# Designing a minibinder against a putative secreted Burkholderiales protein with a PEP-CTERM sorting signal

Target sequence: MKLKQVLSNAAVAATLLWAGIANAAWYQFTLTGDYSATWQIDSATIPDEYGLGGGMLFYDVVGNYTGAVSELADVTFYHADVGGGLTLEDYYGGSILVQTDGPQLYSGSEEAPSFLAGTYQLTEYQGPGAYTLTISAVPEPATYGMLLAGMGLVGFAVRRRQRQ

Starting binder sequence: DNNLGLLLPLFYKIFPSLTDDMDKLIEEIENSPDGVTEKSIKMREEILDKMYPETEGASEEKKKLYISVGEYLLEVFKEIKNQ

Predicted starting complex, target first:
């Protein structure tokens, strides 16, 4: 086993993993505690409703929501200035599944948010409930392919000019 | 118009003491055959009167946000008609 090659491959893998995390394709949300749910939001998704400095709302987010009538919920994320945290609403079932206070779970503007990966403690809005939310950034496999394809296209274009 | 889904949750988070008043207003409008009535308009005005004093403890920027949320949401309730 060649130690130099193993160290080089590990460095390349770590670099590609870091670049993939920086360009997350989507985010995995896992809520546990006094309520349990999982859902995903594509990193390119523009909120269906937003108010700058207030919060943002995503309609019909596919997931697994305890007690909901379907796999869909509306998800609201709140700015720190209005108490942070999130709300899950079973819109088609006509009920709020959970409403929380906590930290702000995104950076940037509500029009162009970036979710903040990590593990957070949330509390029930006007109640005793407690929850743990984990936000995981999931890199898109095509991100690495588009990066390599982009480098190849540039290399192809340079070669064409040189031969002409 | 399409921000109604966000405005109500924001109102509840900003003005927890007005949650019952807002729920009663919504119920009044939903149960009225014609939607908005003179009663619901008065209930709306009473909510606004309670809302403004609750913003006094906030910073200038937060106060503008809170007032905007409340006024926009309650303006929508002036013209809702049930079908």
């Amino acid at each position: 086993m060649k130690l130099k090659q193993v160290l080089s491959n590990a460095a390349v893998a770590a670099t590609l993993l870091w670049a993939g995390i920086a360009n997350a394709a989507w985010y995995q949300f896992t809520l546990t505690g006094d309520y349990s749910a999982t859902w995903q939001i594509d990193s390119a998704t523009i909120p269906d409703e937003y108010g700058l400095g207030g919060g943002m709302l995503f309609y019909d987010v596919v997931g697994n929501y305890t007690g909901a009538v379907s796999e869909l919920a509306d998800v609201t994320f709140y700015h720190a200035d209005v108490g942070g945290g999130l709300t899950l609403e079973d819109y088609y079932g006509g009920s709020i599944l959970v409403q929380t206070d906590g930290p702000q779970l995104y950076s940037g503007s509500e029009e162009a948010p970036s979710f903040l990966a990590g593990t957070y403690q949330l509390t029930e809005y006007q109640g005793p409930g407690a929850y743990t939310l984990t936000i995981s950034a999931v890199p898109e496999p095509a991100t690495y392919g588009m990066l390599l394809a982009g480098m190849g296209l540039v290399g192809f274009a340079v070669r064409r000019r040189q031969r002409q | 118009d399409n921000n109604l889904g966000l405005l109500l949750p924001l109102f509840y988070k900003i003005f927890p003491s007005l949650t019952d008043d807002m729920d009663k207003l919504i119920e009044e409008i939903e149960n009225s055959p014609d939607g908005v009535t003179e009663k619901s308009i008065k209930m709306r005005e009473e909510i606004l009167d309670k809302m403004y004093p609750e913003t006094e403890g906030a910073s200038e920027e937060k106060k503008k946000l809170y007032i905007s949320v409340g006024e926009y949401l309650l303006e929508v309730f002036k013209e809702i008609k049930n079908q």

All structures and outcomes described here are computed predictions, plausible but untested by experiment.

## Design 1: L6I

In the first helix of the starting binder, L6 lies against target residues E49, Y50, G55, M56 and L57, and its backbone hydrogen-bonds to E49. With L6I, the modelled interface improves. This design becomes the template, the best sequence so far, on which further substitutions are made.

I6 keeps the same neighbors and the same hydrogen bond. Isoleucine matches leucine in size but branches closer to the backbone, which might fit these target strands differently. The contacts themselves do not explain the gain.

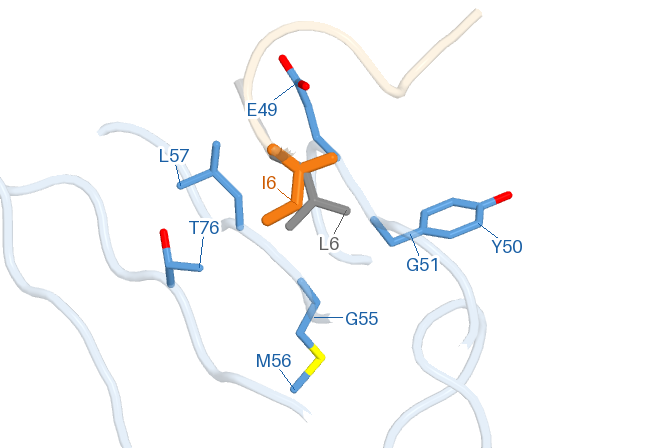
L6I near target E49, Y50, G55, M56 and L57, with the old binder laid onto the new pose, the old side chain in gray, the new one in orange and target residues in blue. Throughout, dashed lines are the polar contacts of just the one model drawn; the text counts only contacts that most of the models share.

## Design 2: N3G

Binder residue N3 sits in the loop before helix 1, where it only grazes target E49 and Y50. The predicted effect of N3G is negative, and the template is kept.

The model cannot place this variant reliably on the target. Glycine removes the side chain and frees the backbone, so it may loosen the segment that leads into the contacts with target E49.

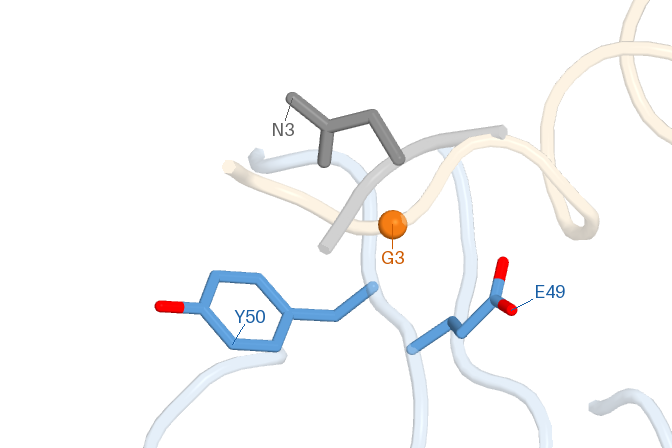
N3G beside target E49 and Y50.

## Design 3: I14V

Binder I14, in helix 1, rests against V82 in a target loop. Shortening it by one carbon with I14V is predicted to be deleterious, so isoleucine stays.

V14 still reaches target V82, but binder K62 in helix 4 no longer lies against the adjacent target D81. The smaller side chain may let the binder settle differently on this loop, at the expense of a neighboring contact.

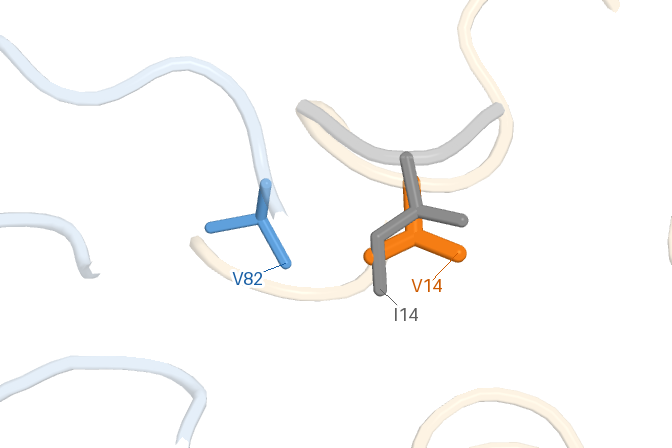
I14V next to target V82.

## Design 4: I6Y

The substitution I6Y puts an aromatic ring where the binder's isoleucine meets target E49, Y50, G55, M56 and L57. The modelled interface deteriorates sharply, and the variant is discarded.

No dependable pose emerges. Since both leucine and isoleucine fit here, the likely cause is a site suited to a medium aliphatic group, with too little room for a rigid ring and its hydroxyl.

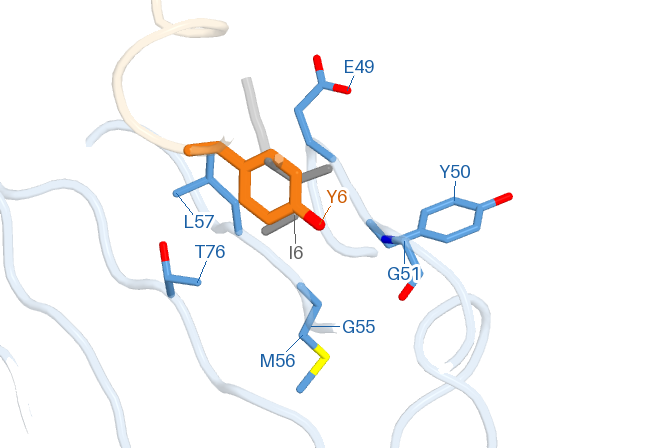
I6Y among target E49, Y50, G55, M56 and L57.

## Design 5: K13T

Binder K13 extends from helix 1 along target Y78, G83 and Y125. It hydrogen-bonds to the backbone of target G84 and T100 and forms a salt bridge with target D101. For K13T, the predicted effect is strongly negative, and K13 is retained.

The model loses confidence in where the binder sits. Lysine combines a long hydrocarbon stem, which can lie along aromatic rings, with a positive tip that suits backbone carbonyls and a carboxylate. Short, uncharged threonine probably fills neither role.

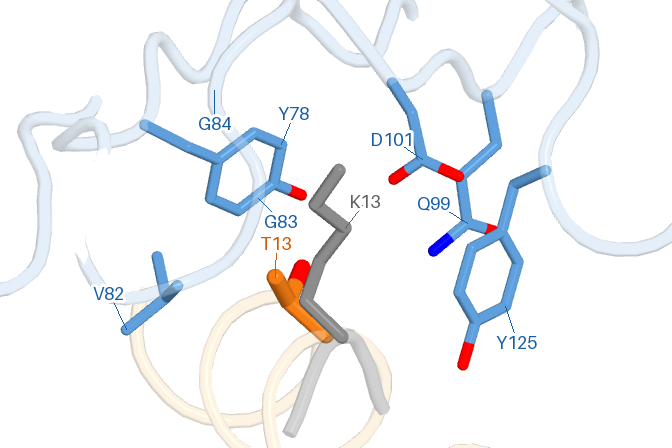
K13T laid onto the template's pose, with target Y78, V82, G83, G84, D101 and Y125.

## Design 6: P9N+L10M

These substitutions change neighbors in helix 1 of the binder. P9 touches target Y78, while L10 touches target G54 and Y78. Together, P9N+L10M is predicted to be beneficial, and both enter the template.

N9 stays against target Y78 and adds a hydrogen bond to target T76. M10 keeps target G54 but trades Y78 for V82, which binder K13 now also touches. An amide is a natural partner for a threonine hydroxyl, and flexible methionine may adapt well to the surface between G54 and V82. Because the substitutions arrive together, neither can be credited alone.

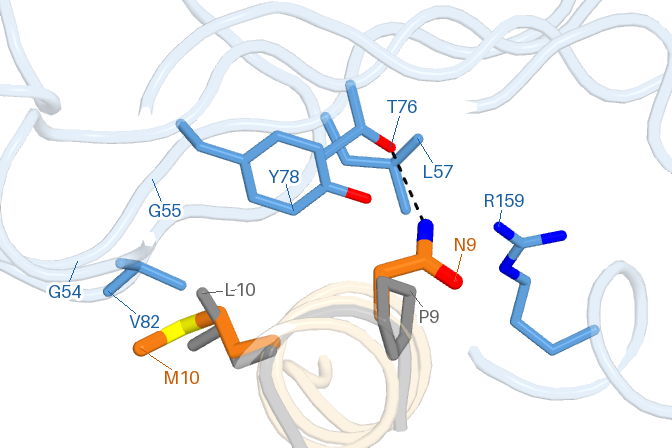
P9N+L10M with target G54, T76, Y78 and V82.

## Design 7: K13T+Q83E

Binder K13 now contacts target V82 alongside its earlier partners, including D101. Q83, the binder's last residue, only brushes target Q164. Under K13T+Q83E the modelled interface deteriorates severely, leaving the template unchanged.

Again the binder has no reliable placement. K13T alone had a similar effect in design 5, so losing the lysine is probably explanation enough. Q83E does not rescue it, and its own effect remains unknown.

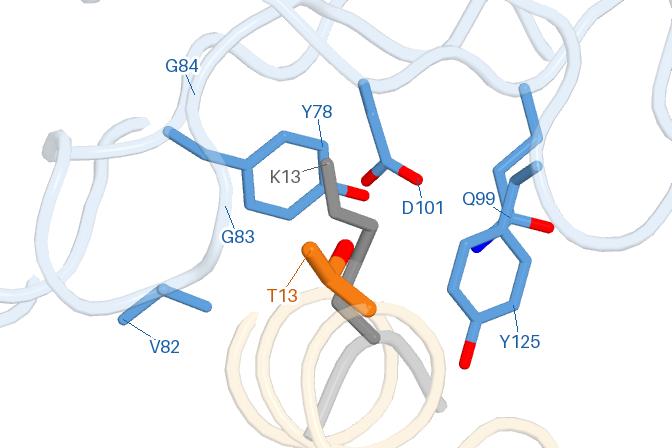
The K13T substitution laid onto the template's pose, near target Y78, V82, G83, G84, D101 and Y125.

## Design 8: P16Q

Binder P16 lies in the loop after helix 1, in light contact with target Y125 and Q126. P16Q is predicted to be highly deleterious and is not carried forward.

The variant yields no trustworthy pose, a large response that such light contact hardly explains. Proline restricts the backbone, and it may hold this loop in a shape that supports the nearby binder residues K13 and I14.

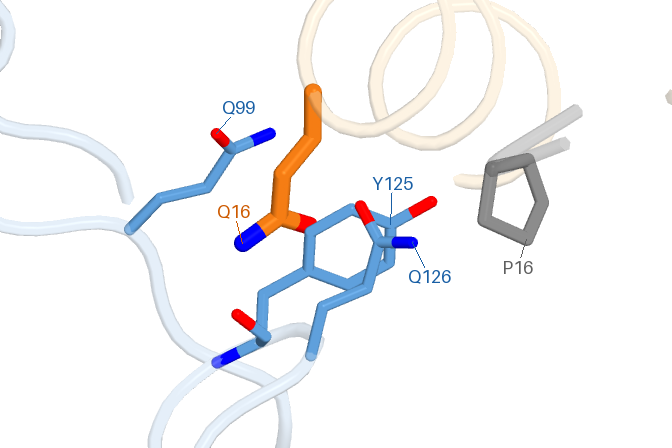
P16Q laid onto the template's pose, beside target Q99, Y125 and Q126.

## Design 9: N9G

N9G removes the binder side chain that hydrogen-bonds to target T76 and lies against target Y78. The predicted effect is markedly negative, so N9 remains.

The model cannot settle on a bound position. The missing hydrogen bond is unlikely to be the whole reason, since proline also lacked it and was tolerated. Both proline and asparagine cover target Y78, whereas glycine offers no side chain to do so and may also destabilize the helix.

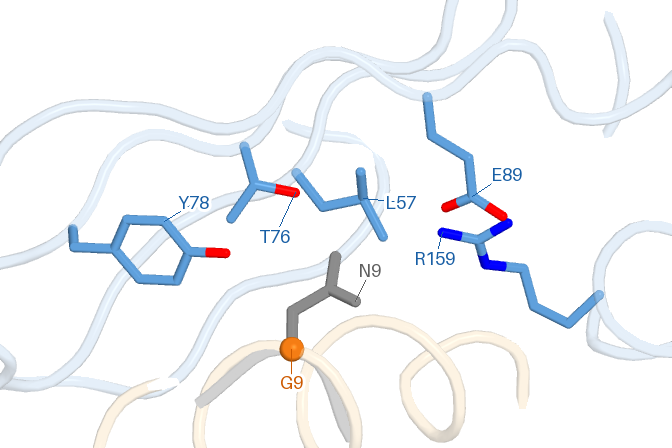
N9G laid onto the template's pose, near target L57, T76, Y78 and E89.

## Design 10: R44M

R44 belongs to helix 3 of the binder and makes no lasting contact with the target. The modelled interface improves with R44M, which joins the template.

M44 also stays clear of the target, so contacts do not account for the gain. Replacing a charged side chain with a nonpolar one that favors helices could act indirectly through the binder's own fold.

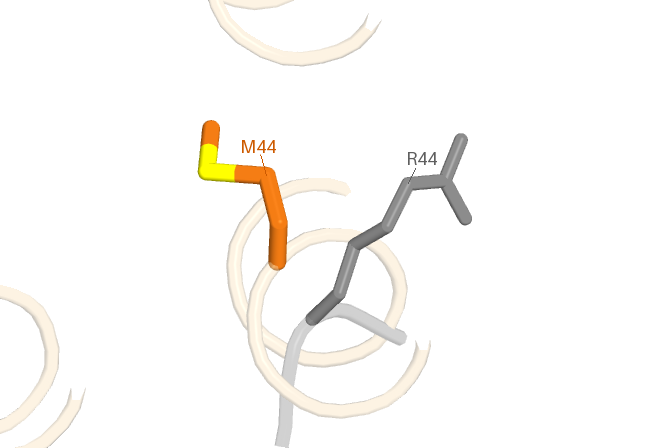
R44M, with no target residue close enough to be drawn.

## Design 11: I67T

Binder I67, in helix 4, has no persistent partner on the target. I67T is predicted to be neutral, and the template keeps isoleucine.

T67 makes no regular target contact either. Although it follows binder Y66, which hydrogen-bonds to the backbone of target D81, this position appears to tolerate a smaller, more polar side chain.

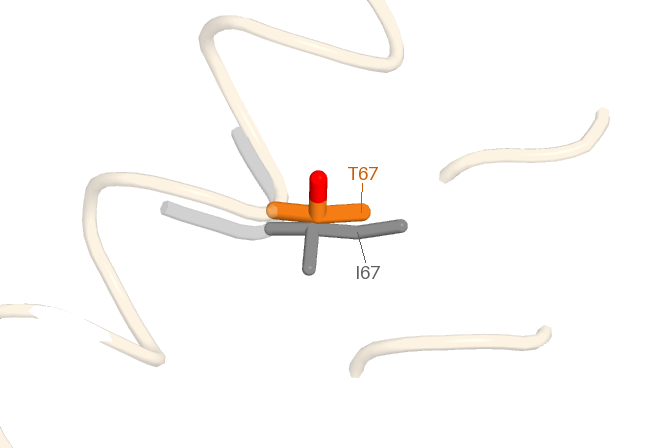
I67T, with no target residue within drawing range.

## Design 12: P16T+G35Y

Both substitutions fall in binder loops. In the current template, P16 rests against target Q126 and hydrogen-bonds to it through the backbone, while G35 has no consistent target contact. The predicted effect of P16T+G35Y is strongly negative, and neither is adopted.

No credible pose is found. Losing proline may again be responsible, as with P16Q. However, loop glycines often take backbone angles that other residues resist, so G35Y could also contribute, and this design cannot separate the two.

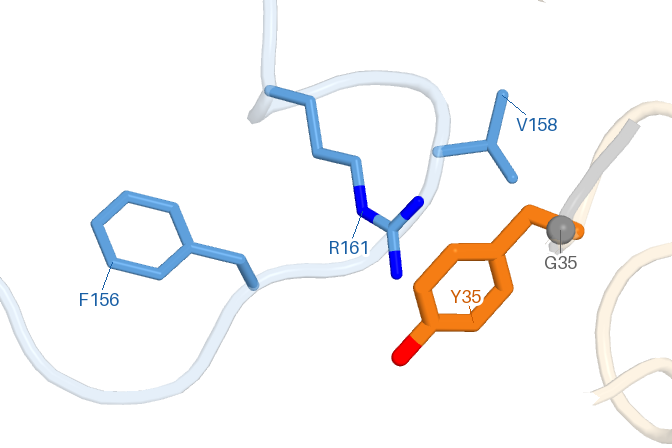
The G35Y substitution laid onto the template's pose, near target F156, V158 and R161.

## Design 13: L7Y

Binder L7 sits in helix 1 next to I6, yet does not regularly touch the target. L7Y is predicted to be beneficial and is carried forward.

Y7 lies against target G51, and binder N3 gains firmer contact with target E49. A glycine leaves the target's backbone exposed, offering a flat surface that an aromatic ring can cover. This probably explains why tyrosine suits position 7, where it extends the interface, while at position 6 it has to fit an already enclosed site.

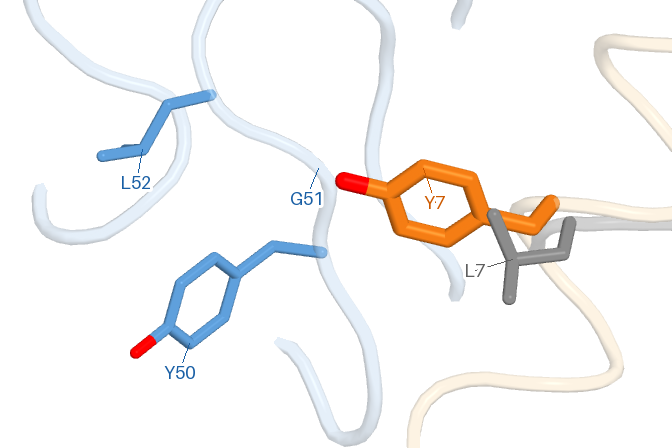
L7Y beside target Y50, G51 and L52.

## Design 14: L25V

L25, in the binder's second helix, forms no sustained contact with the target. The modelled interface is essentially unchanged by L25V, so the template stands.

V25 likewise stays off the interface. The binder seems to absorb a smaller hydrophobic residue here, unlike at position 14, where the side chain meets the target directly.

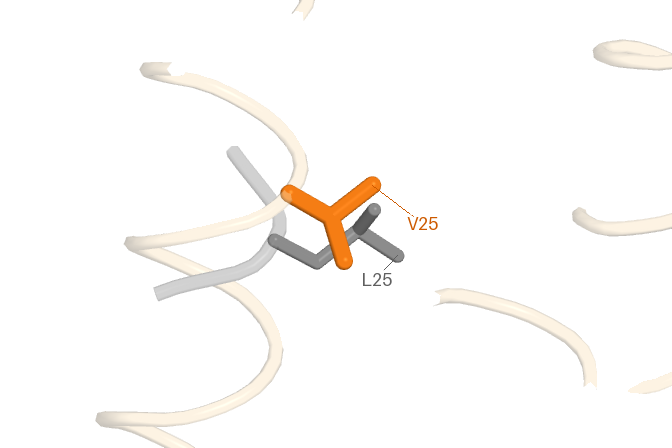
L25V, with no target residue near enough to show.

## Design 15: G57D+K64E

Binder G57 lies in a loop and K64 in helix 4, and neither engages the target consistently. G57D+K64E is predicted to be neutral and is left out of the template.

Neither acidic side chain finds a target partner. The pair makes the binder more negative, but charge away from the interface seems to matter little here, although opposing individual effects cannot be excluded.

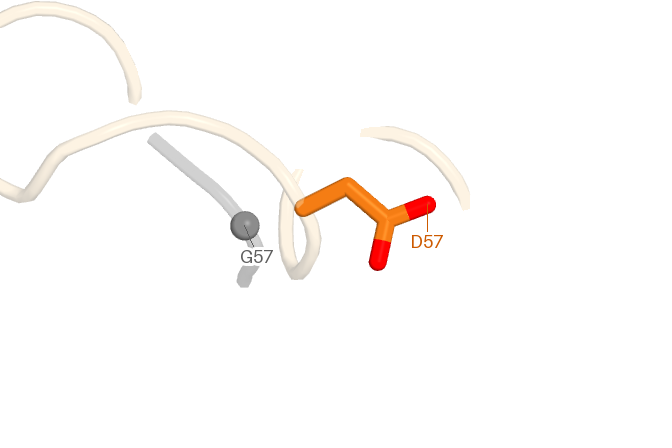
The G57D substitution, with no target residue close enough to appear.

## Design 16: I6L

I6L restores the binder's original residue at the site formed by target E49, Y50, G55, M56 and L57. The predicted effect is negligible, and I6 stays in the template.

L6 keeps those contacts and the backbone hydrogen bond to target E49. Elsewhere, binder N9 gains a hydrogen bond to target E89, and binder K13 gains one to the backbone of target G83, without net benefit. The advantage of isoleucine in design 1 therefore seems to depend on the surrounding sequence.

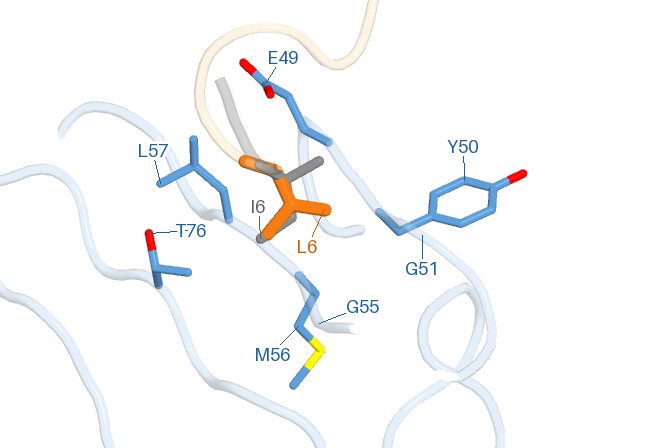
I6L among target E49, Y50, G55, M56 and L57.

## The final design

The best overall is design 13, which carries L6I+L7Y+P9N+L10M+R44M. Its modelled interface is confidently placed and greatly improved over that of the starting binder.

Final binder sequence: DNNLGIYLNMFYKIFPSLTDDMDKLIEEIENSPDGVTEKSIKMMEEILDKMYPETEGASEEKKKLYISVGEYLLEVFKEIKNQ

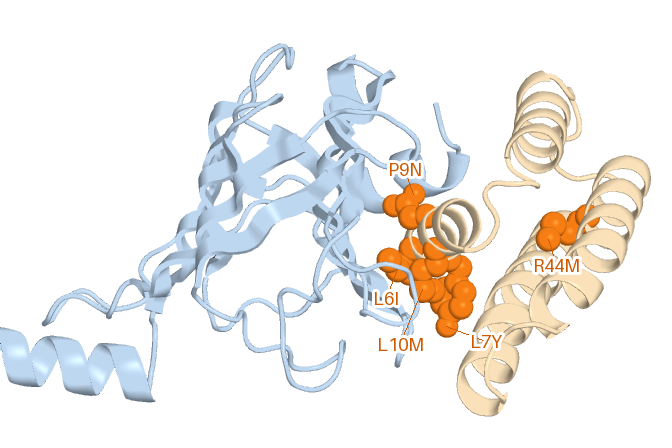
The final complex, with the target in pale blue, the binder in pale orange and side chains that differ from the start as orange spheres.

## What the predictions favor for this target

Helix 1 of the binder carries most of the modelled interface. Near its start, the predictions favor isoleucine or leucine at position 6, against target E49, Y50, G55, M56 and L57, and tyrosine at position 7, over target G51. The backbone of binder G5 and I6 hydrogen-bonds to target E49, while binder N3 bonds to the backbone of target Y50.

Further along, the favored pairing is asparagine at position 9, for target T76 and Y78, with methionine at position 10, for target G54 and V82. Position 13 calls for lysine, long enough to lie along target Y78 and Y125 and positively charged to meet target D101. Isoleucine is preferred at position 14, against target V82, and proline at position 16, beside target Y125 and Q126.

Binder K62 and Y66 add contacts at target D81, the backbone of binder Y12 bonds to target Y125, and binder E30 touches target R163, though none of these positions was varied. Away from the interface, methionine is favored over arginine at binder position 44 for reasons that remain unclear.

The predictions argue against glycine at binder positions 3 and 9, a bulky ring at 6, shorter side chains at 13 and 14, and replacing the proline at 16.